Tuning a minibinder against a SnoaL-like protein

The target is a SnoaL-like domain-containing protein, with this sequence: MTNRDHPSDIIAVTDALYRFAAGIDLRDKDLLTSAFAEGAVSDFRPAGEKAGFEYPVLEGRDTIVAALLGSLAALDTSHSVSNPRVFLSGDLARLDALVEAQHLPRTDHSRHYLMKNRYDVELVREGGRWIIQRVTIDNIWRTGDPAVLVGI

The binder is a helical miniprotein of 64 residues, which starts as: DEESALWVEAFQVYQEVIASGKYDDEGAVEEALEILLARGWTDEAQTRRILQRVRNMFIRLRDR

Co-folded model of the target and the binder:
């Protein structure tokens, strides 16, 4: 593990996850797409299992983006990224962070599903910025009704 | 990659069908299947199996 102590490196790696979060919450397809490598893998199974979801591993940036934008279309969402830990090795990085994800039906904010998740992210530097090759999402705690997440 | 893409589309179609309020759980599987086959998915057995797993997930989440 080489030296990775500069704040600008921490910010640069974490920005991939900020683009992910903002892309979802703003429904900004280009911003969300910018966060992922073409062959990216998203593994929600650890968090899904704890919430009663049998969610498969998603393979491919287009599939991941379609899943996020399509599945959440009827919801208002916010994804708050905090407490990043970054490990750099040349053009590769790992990022461990917390993401607090709120979900409310757009037409009924009296219902919600709130997840505090731990994101383990593998990243590569491409074209002067970091993009996600693999993200694994585990759940620490949750409140509300998980049926909100699937729109029922 | 192709299977995960099918799952995503199957999930979203099923979600829309259930949200319409026109179908019970089994009817939603059959309606979603017709939609997906009409969109060009060709493996009817695989598509039905995926939809059945999606239905089961929705039932479990609704009944918690």
């Amino acid at each position: 593990m080489t030296n990775r102590d500069h704040p600008s490196d921490i910010i640069a790696v974490t920005d991939a996850l900020y683009r992910f979060a903002a892309g979802i919450d703003l429904r900004d397809k280009d911003l969300l797409t910018s966060a992922f490598a073409e062959g990216a893998v998203s593994d929600f199974r650890p968090a899904g299992e704890k919430a009663g979801f049998e969610y498969p591993v998603l393979e491919g940036r287009d599939t991941i983006v379609a899943a996020l934008l399509g599945s959440l279309a009827a919801l208002d969402t916010s994804h708050s990224v905090s407490n990043p830990r970054v490990f750099l090795s040349g053009d590769l990085a790992r990022l461990d962070a917390l993401v607090e994800a709120q979900h409310l039906p757009r037409t009924d904010h009296s219902r919600h599903y709130l997840m505090k998740n731990r994101y383990d992210v593998e990243l590569v530097r491409e074209g002067g910025r970091w993009i996600i090759q693999r993200v694994t999402i585990d759940n620490i705690w949750r409140t509300g009704d998980p049926a909100v997440l699937v729109g029922i | 990659d192709e299977e995960s893409a099918l799952w995503v589309e199957a999930f979203q179609v099923y979600q829309e069908v259930i949200a319409s309020g026109k179908y019970d759980d089994e009817g939603a599987v059959e309606e979603a299947l017709e939609i997906l086959l009409a969109r060009g998915w060709t493996d009817e057995a695989q598509t039905r199996r995926i939809l059945q797993r999606v239905r089961n997930m929705f039932i479990r989440l609704r009944d918690r």

The site spans the target's Ala51 to Glu59, mostly loop, a helix face from Thr63 to Ser71, and the tail from Pro146 to Ile152. All structures and outcomes here are computed predictions, not measurements.

Each trial mutates the working design, the best one so far, and is compared with it. Mutated residues belong to the binder, and the residues they contact belong to the target.

1. Q: Binder Asp1 rests against target Glu59, and Leu61 against Phe53, Pro146, Ala147 and Val150. What would you expect D1R with L61W to do to binding? A: Weaken it, by prediction. Arg1 finds no lasting partner, while Trp61 gains Tyr113 and Leu149 but loses Ala147. The large ring may fit poorly, though either mutation could be responsible.

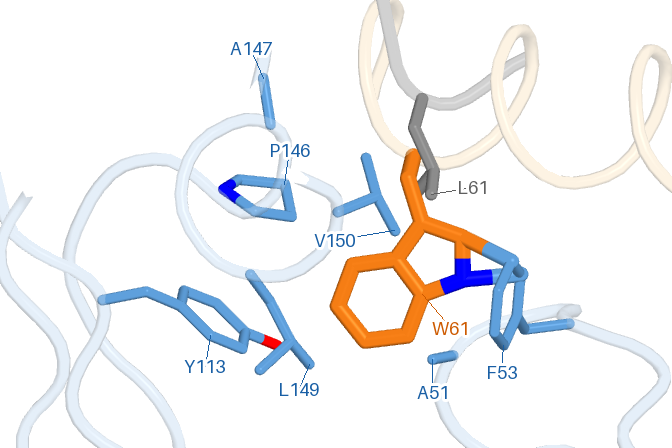
L61W, with the old side chain gray, the new one orange, and target residues including Phe53, Tyr113 and Pro146 blue. Dashes in these pictures mark polar contacts in a single prediction; some don't hold up in repeat predictions, and the text doesn't count them.

2. Q: In the binder's third helix, Phe58 touches Val150 and Ile152, and Leu61 shares Val150. If F58W and L61A were made, would binding suffer? A: Yes, predicted binding suffers badly. Trp58 trades Val150 for Gly151, and Ala61 reaches neither Pro146 nor Val150. Uncovering this hydrophobic patch is a likely cost.

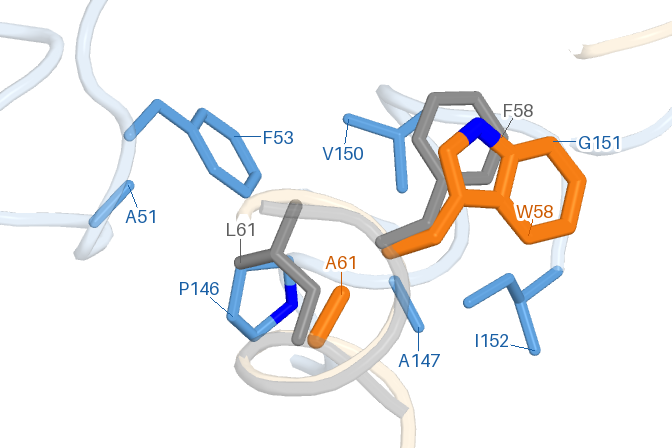
L61A and F58W near target Phe53, Val150 and Ile152.

3. Q: Leu61 and Arg64 both touch Pro146, and Arg64 hydrogen-bonds to the Ala51 backbone. Verdict on L61F with R64A? A: Detrimental, as modelled. Phe61 adds Leu149, while Ala64 keeps Pro146 but loses the hydrogen bond. Either the added bulk or the missing polar side chain might explain it.

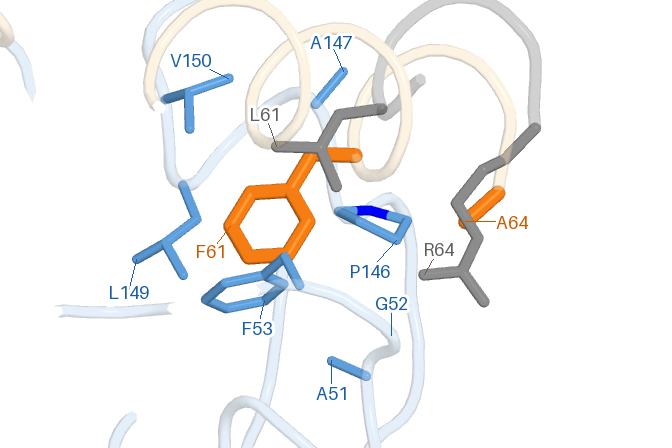
L61F and R64A near target Ala51, Phe53 and Pro146.

4. Q: Ser4, in the first helix, sits against Leu58 and hydrogen-bonds to the Glu59 backbone. What does S4Y do to affinity? A: It lowers predicted affinity sharply. The binder can no longer be placed reliably. A serine this close to the target's backbone probably leaves no room for a ring.

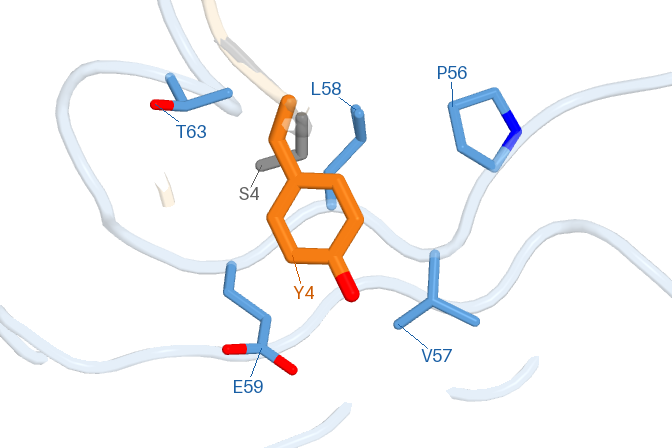
S4Y beside target Leu58 and Glu59.

5. Q: Phe58 covers Val150 and Ile152. If we make F58V, do we lose affinity? A: No, predicted affinity is about the same, and the working design stays as it is. Val58 keeps only Val150, suggesting that the reach to Ile152 is dispensable.

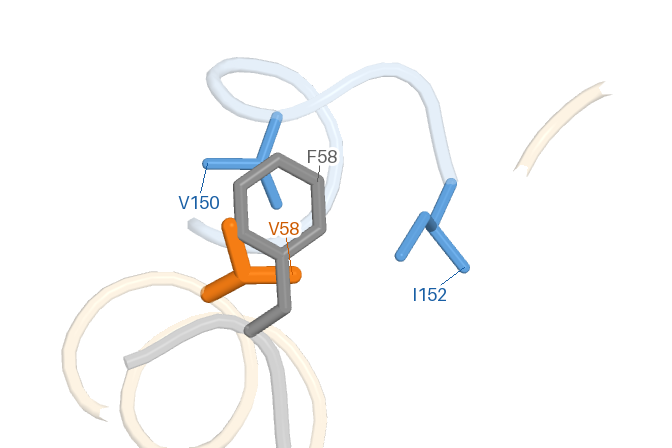
F58V against target Val150 and Ile152.

6. Q: Arg60 hydrogen-bonds to the Gly52 backbone, and Arg62 grazes Ile152. What would you expect from R60I with R62F? A: Much weaker predicted binding. No dependable complex emerges, so contacts cannot explain it. One possibility is that isoleucine's side chain cannot replace the hydrogen bond.

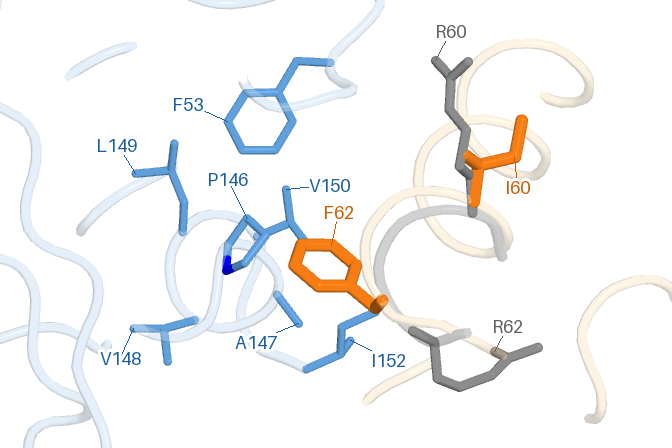
R60I and R62F laid onto the earlier design's pose, near target Phe53, Val150 and Ile152.

7. Q: In the first helix, Ala5 brushes Thr63 and Phe11 touches Val150. Would binding suffer with A5L and F11L? A: No, it is predicted to hold steady, and neither is kept. Leu5 meets Thr63 and Leu11 turns to Phe53 and Tyr55, while binder Ser4 loses its bond to Glu59. Gains and losses may cancel.

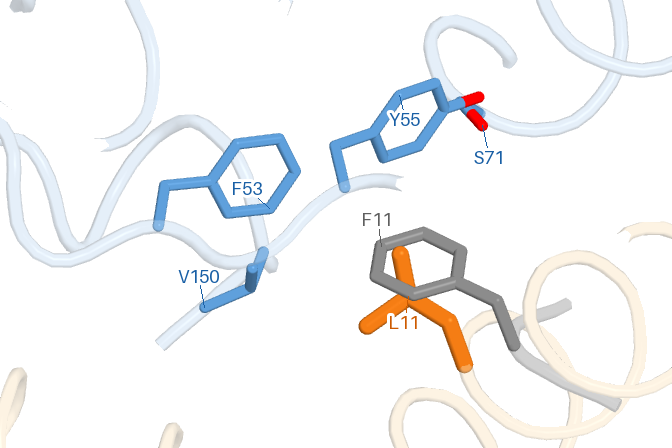
F11L among target Phe53, Tyr55, Ser71 and Val150.

8. Q: Ser4 and Arg60 hydrogen-bond to the target's backbone at Glu59 and Gly52, respectively. Verdict on S4H with R60Q? A: Strongly detrimental in the prediction. The binder's placement becomes uncertain, as with S4Y, which casts suspicion on a ring at position 4.

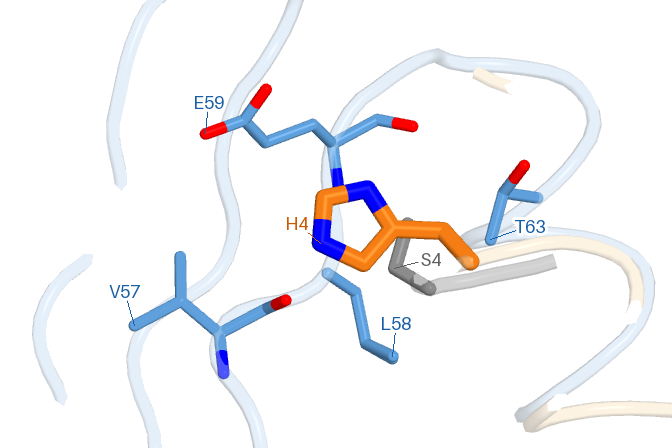
S4H beside target Val57, Leu58 and Glu59.

9. Q: Ser4 bonds to the backbone of Glu59, and Arg64 to that of Ala51. What does S4N with R64Q do to affinity? A: It lowers computed affinity. Asn4 shifts to Pro56, Gln64 keeps Pro146, and both hydrogen bonds disappear. Even asparagine may be too large to replace this serine.

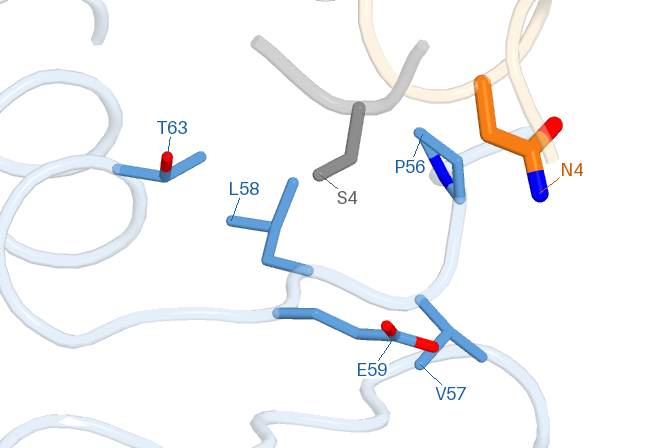
S4N near target Pro56, Leu58 and Glu59.

10. Q: Asp1 lies against Glu59, and Arg60 against Gly52. If we make D1S and R60Q, do we lose affinity? A: No, we gain predicted affinity, and both enter the working design. Ser1 hydrogen-bonds to Glu59 through its own backbone, while Gln60 touches Phe53 and bonds to the Glu54 backbone. Removing a negative charge beside a glutamate plausibly helps, but the two effects cannot be separated.

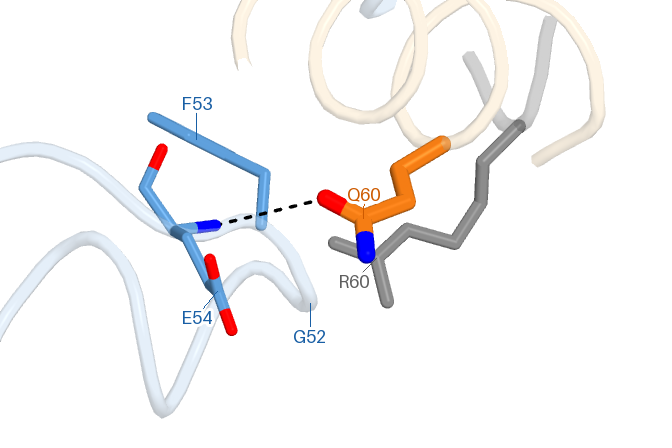
R60Q beside target Gly52, Phe53 and Glu54.

11. Q: Gln12 hydrogen-bonds to the backbone of Ala66 in the target's helix. What would you expect Q12L to do to binding? A: Strengthen it, by prediction, so the mutation is kept. Leu12 lies across Gly70 and Ser71. Glycine leaves a shallow surface on a helix, and covering it with leucine seems worth more than the lost bond.

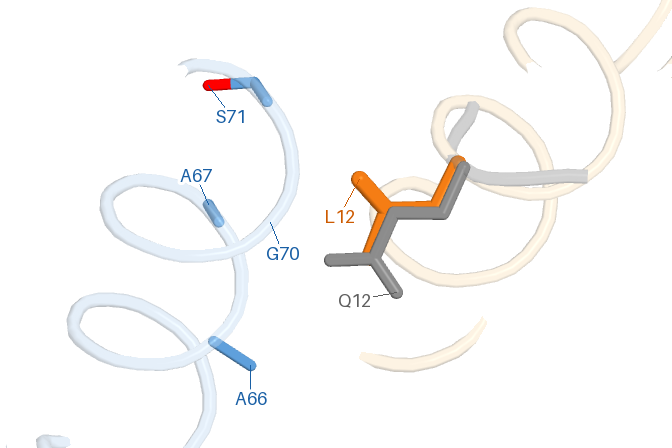
Q12L facing target Ala66, Gly70 and Ser71.

12. Q: Leu12 now covers Gly70 and Ser71. If L12S were made, would binding suffer? A: Yes, modelled binding suffers. Ser12 makes no consistent contact, probably because it is too short to bridge the helices.

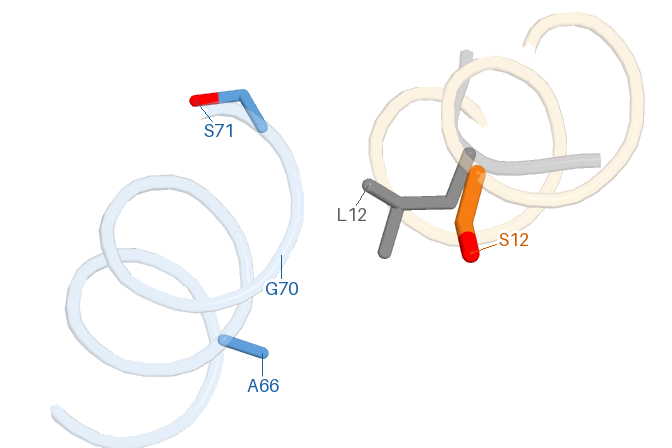
L12S opposite target Gly70 and Ser71.

13. Q: Met57, in the third helix, leans on Phe53 and Tyr55. Verdict on M57W? A: Detrimental to predicted binding. Trp57 keeps Tyr55, adds Val150 and bonds to the Glu54 backbone, but leaves Phe53. Several first-helix contacts also go, hinting that the ring nudges the whole binder.

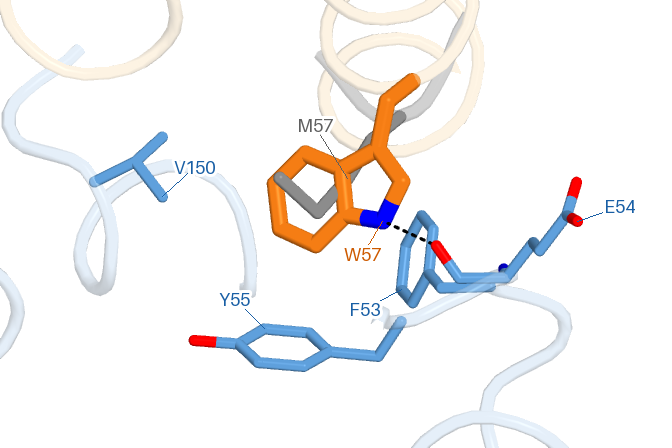
M57W among target Phe53, Glu54, Tyr55 and Val150.

14. Q: Met57 meets Phe53 and Tyr55, and Phe58 meets Val150 and Ile152. What does M57R with F58I do to affinity? A: It greatly lowers expected affinity. No trustworthy binding arrangement remains. Since valine is tolerated at 58, a charge in the hydrophobic setting of 57 is the likelier cause.

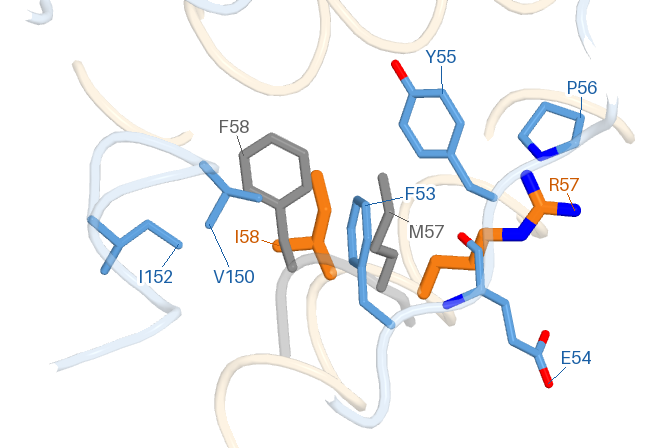
M57R and F58I near target Phe53, Tyr55, Val150 and Ile152.

15. Q: Val8 nestles among Leu58, Thr63, Ala66 and Ala67, while Ile18 only skims Ile152. If we make V8L and I18V, do we lose affinity? A: Yes, predicted affinity falls steeply. Val18 touches Ile152, but Leu8 loses target Leu58, and binder Leu12 loses Ser71. The longer side chain at 8 may disturb how the helices meet.

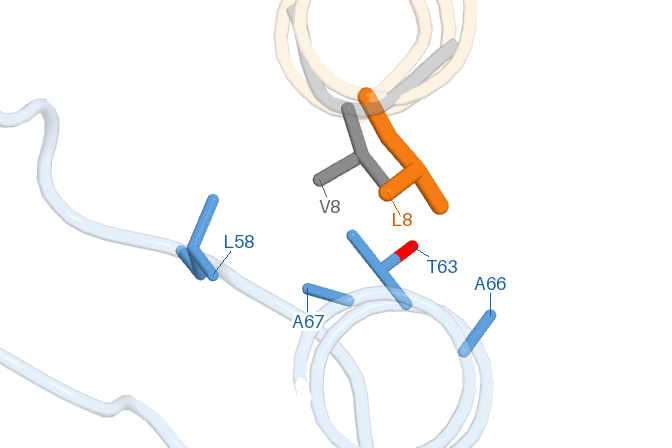
V8L among target Leu58, Thr63, Ala66 and Ala67.

16. Q: Met57 and Leu61 share Phe53, and Leu61 makes a backbone hydrogen bond with Ala147. What would you expect from M57F with L61Y? A: Weaker predicted binding. Phe57 leaves Phe53 and gains Glu54 and Val150, while Tyr61 adds Leu149 but loses the bond. Both positions appear to prefer side chains without rings.

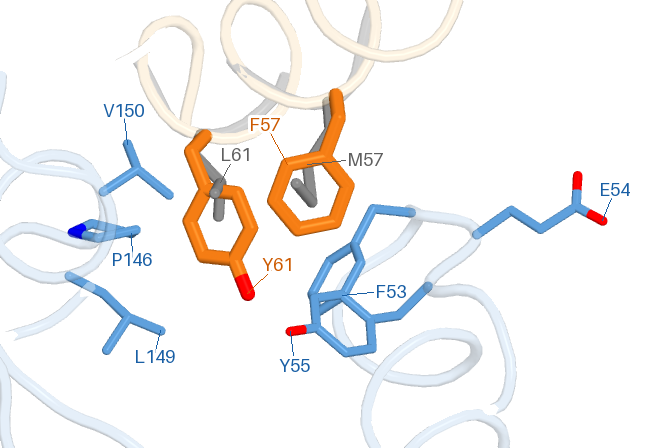
L61Y and M57F near target Phe53, Tyr55, Pro146 and Val150.

17. Q: Leu12 rests on Gly70 and Ser71, and Lys22, in a binder loop, has no regular target partner. Would binding suffer with L12F and K22E? A: Yes, severely, as modelled. Phe12 keeps both contacts and Glu22 makes none, but binder Val8 loses Leu58, Thr63 and Ala66. The ring may prop the helices apart, although the charge reversal could also contribute.

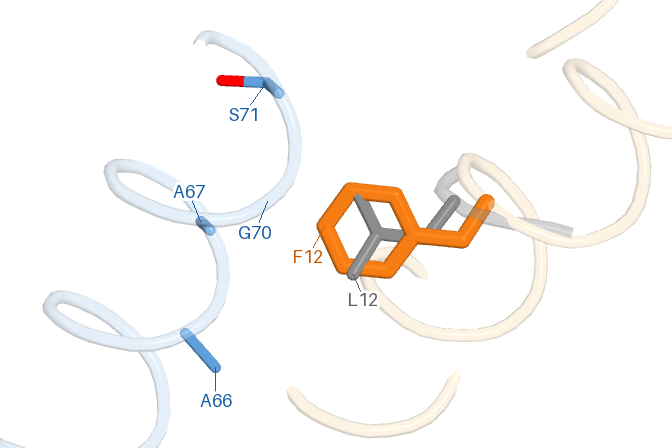
L12F facing target Ala66, Ala67, Gly70 and Ser71.

18. Q: Met57 touches Phe53 and Tyr55, and Arg64 now touches only Pro146. Verdict on M57L with R64Q? A: Beneficial to predicted binding, and both are kept. Leu57 holds Phe53, while Gln64 keeps Pro146 and bonds to the Ala51 backbone. Compact hydrophobic packing, the added bond, or both may account for the gain.

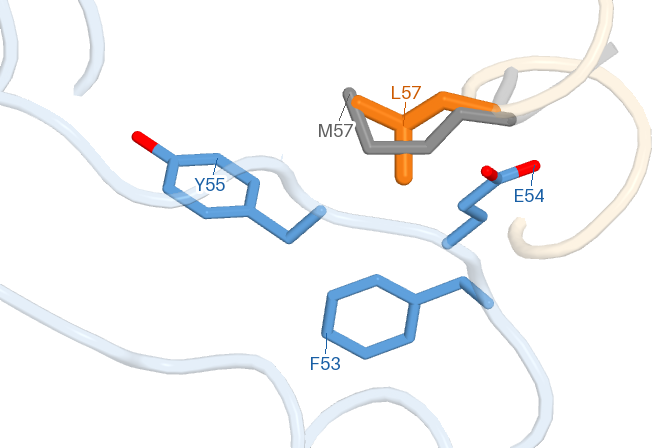
M57L beside target Phe53, Glu54 and Tyr55.

The best design comes from trial 18 and carries D1S, Q12L, M57L, R60Q and R64Q. It is predicted to bind far better than the start, with a confidently modelled interface.

Its sequence is: SEESALWVEAFLVYQEVIASGKYDDEGAVEEALEILLARGWTDEAQTRRILQRVRNLFIQLRDQ

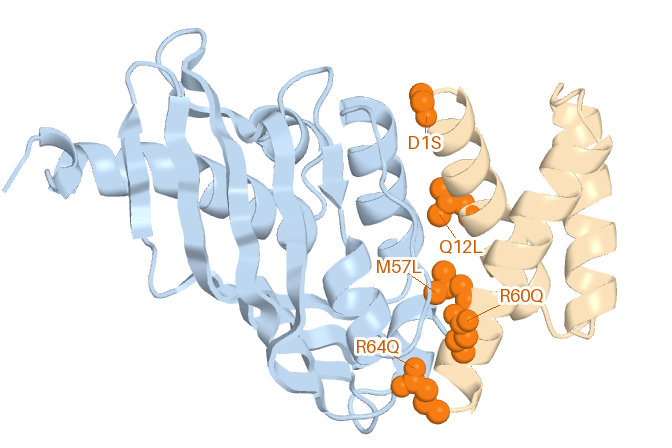
The final complex, with the target pale blue, the binder pale orange, and side chains that differ from the start as orange spheres.

What does this target want from a binder? Along the binder's first helix, the predictions favor closely matched sizes: a small serine at 4 for the target's Val57 and Glu59 backbone, valine at 8 between loop and helix, and leucine at 12 over Gly70. Binder Trp7 on Tyr55 and Pro56, and Gln15 bonded to Ser71 and Val150, complete this face with Phe11, though neither 7 nor 15 is varied.

Along the third helix, they favor leucines at 57 and 61 around target Phe53, and a hydrophobic residue at 58 on Val150, where valine does about as well as phenylalanine. At the edges, they favor neutral polar residues at 1, 60 and 64 that bond to the target's backbone, although each arrives in a paired mutation.

The clearest things to avoid are a ring at 4, serine at 12 and tryptophan at 57. Paired trials also argue against extra bulk at 8 or 12, a charge at 57, and either alanine or an aromatic ring at 61.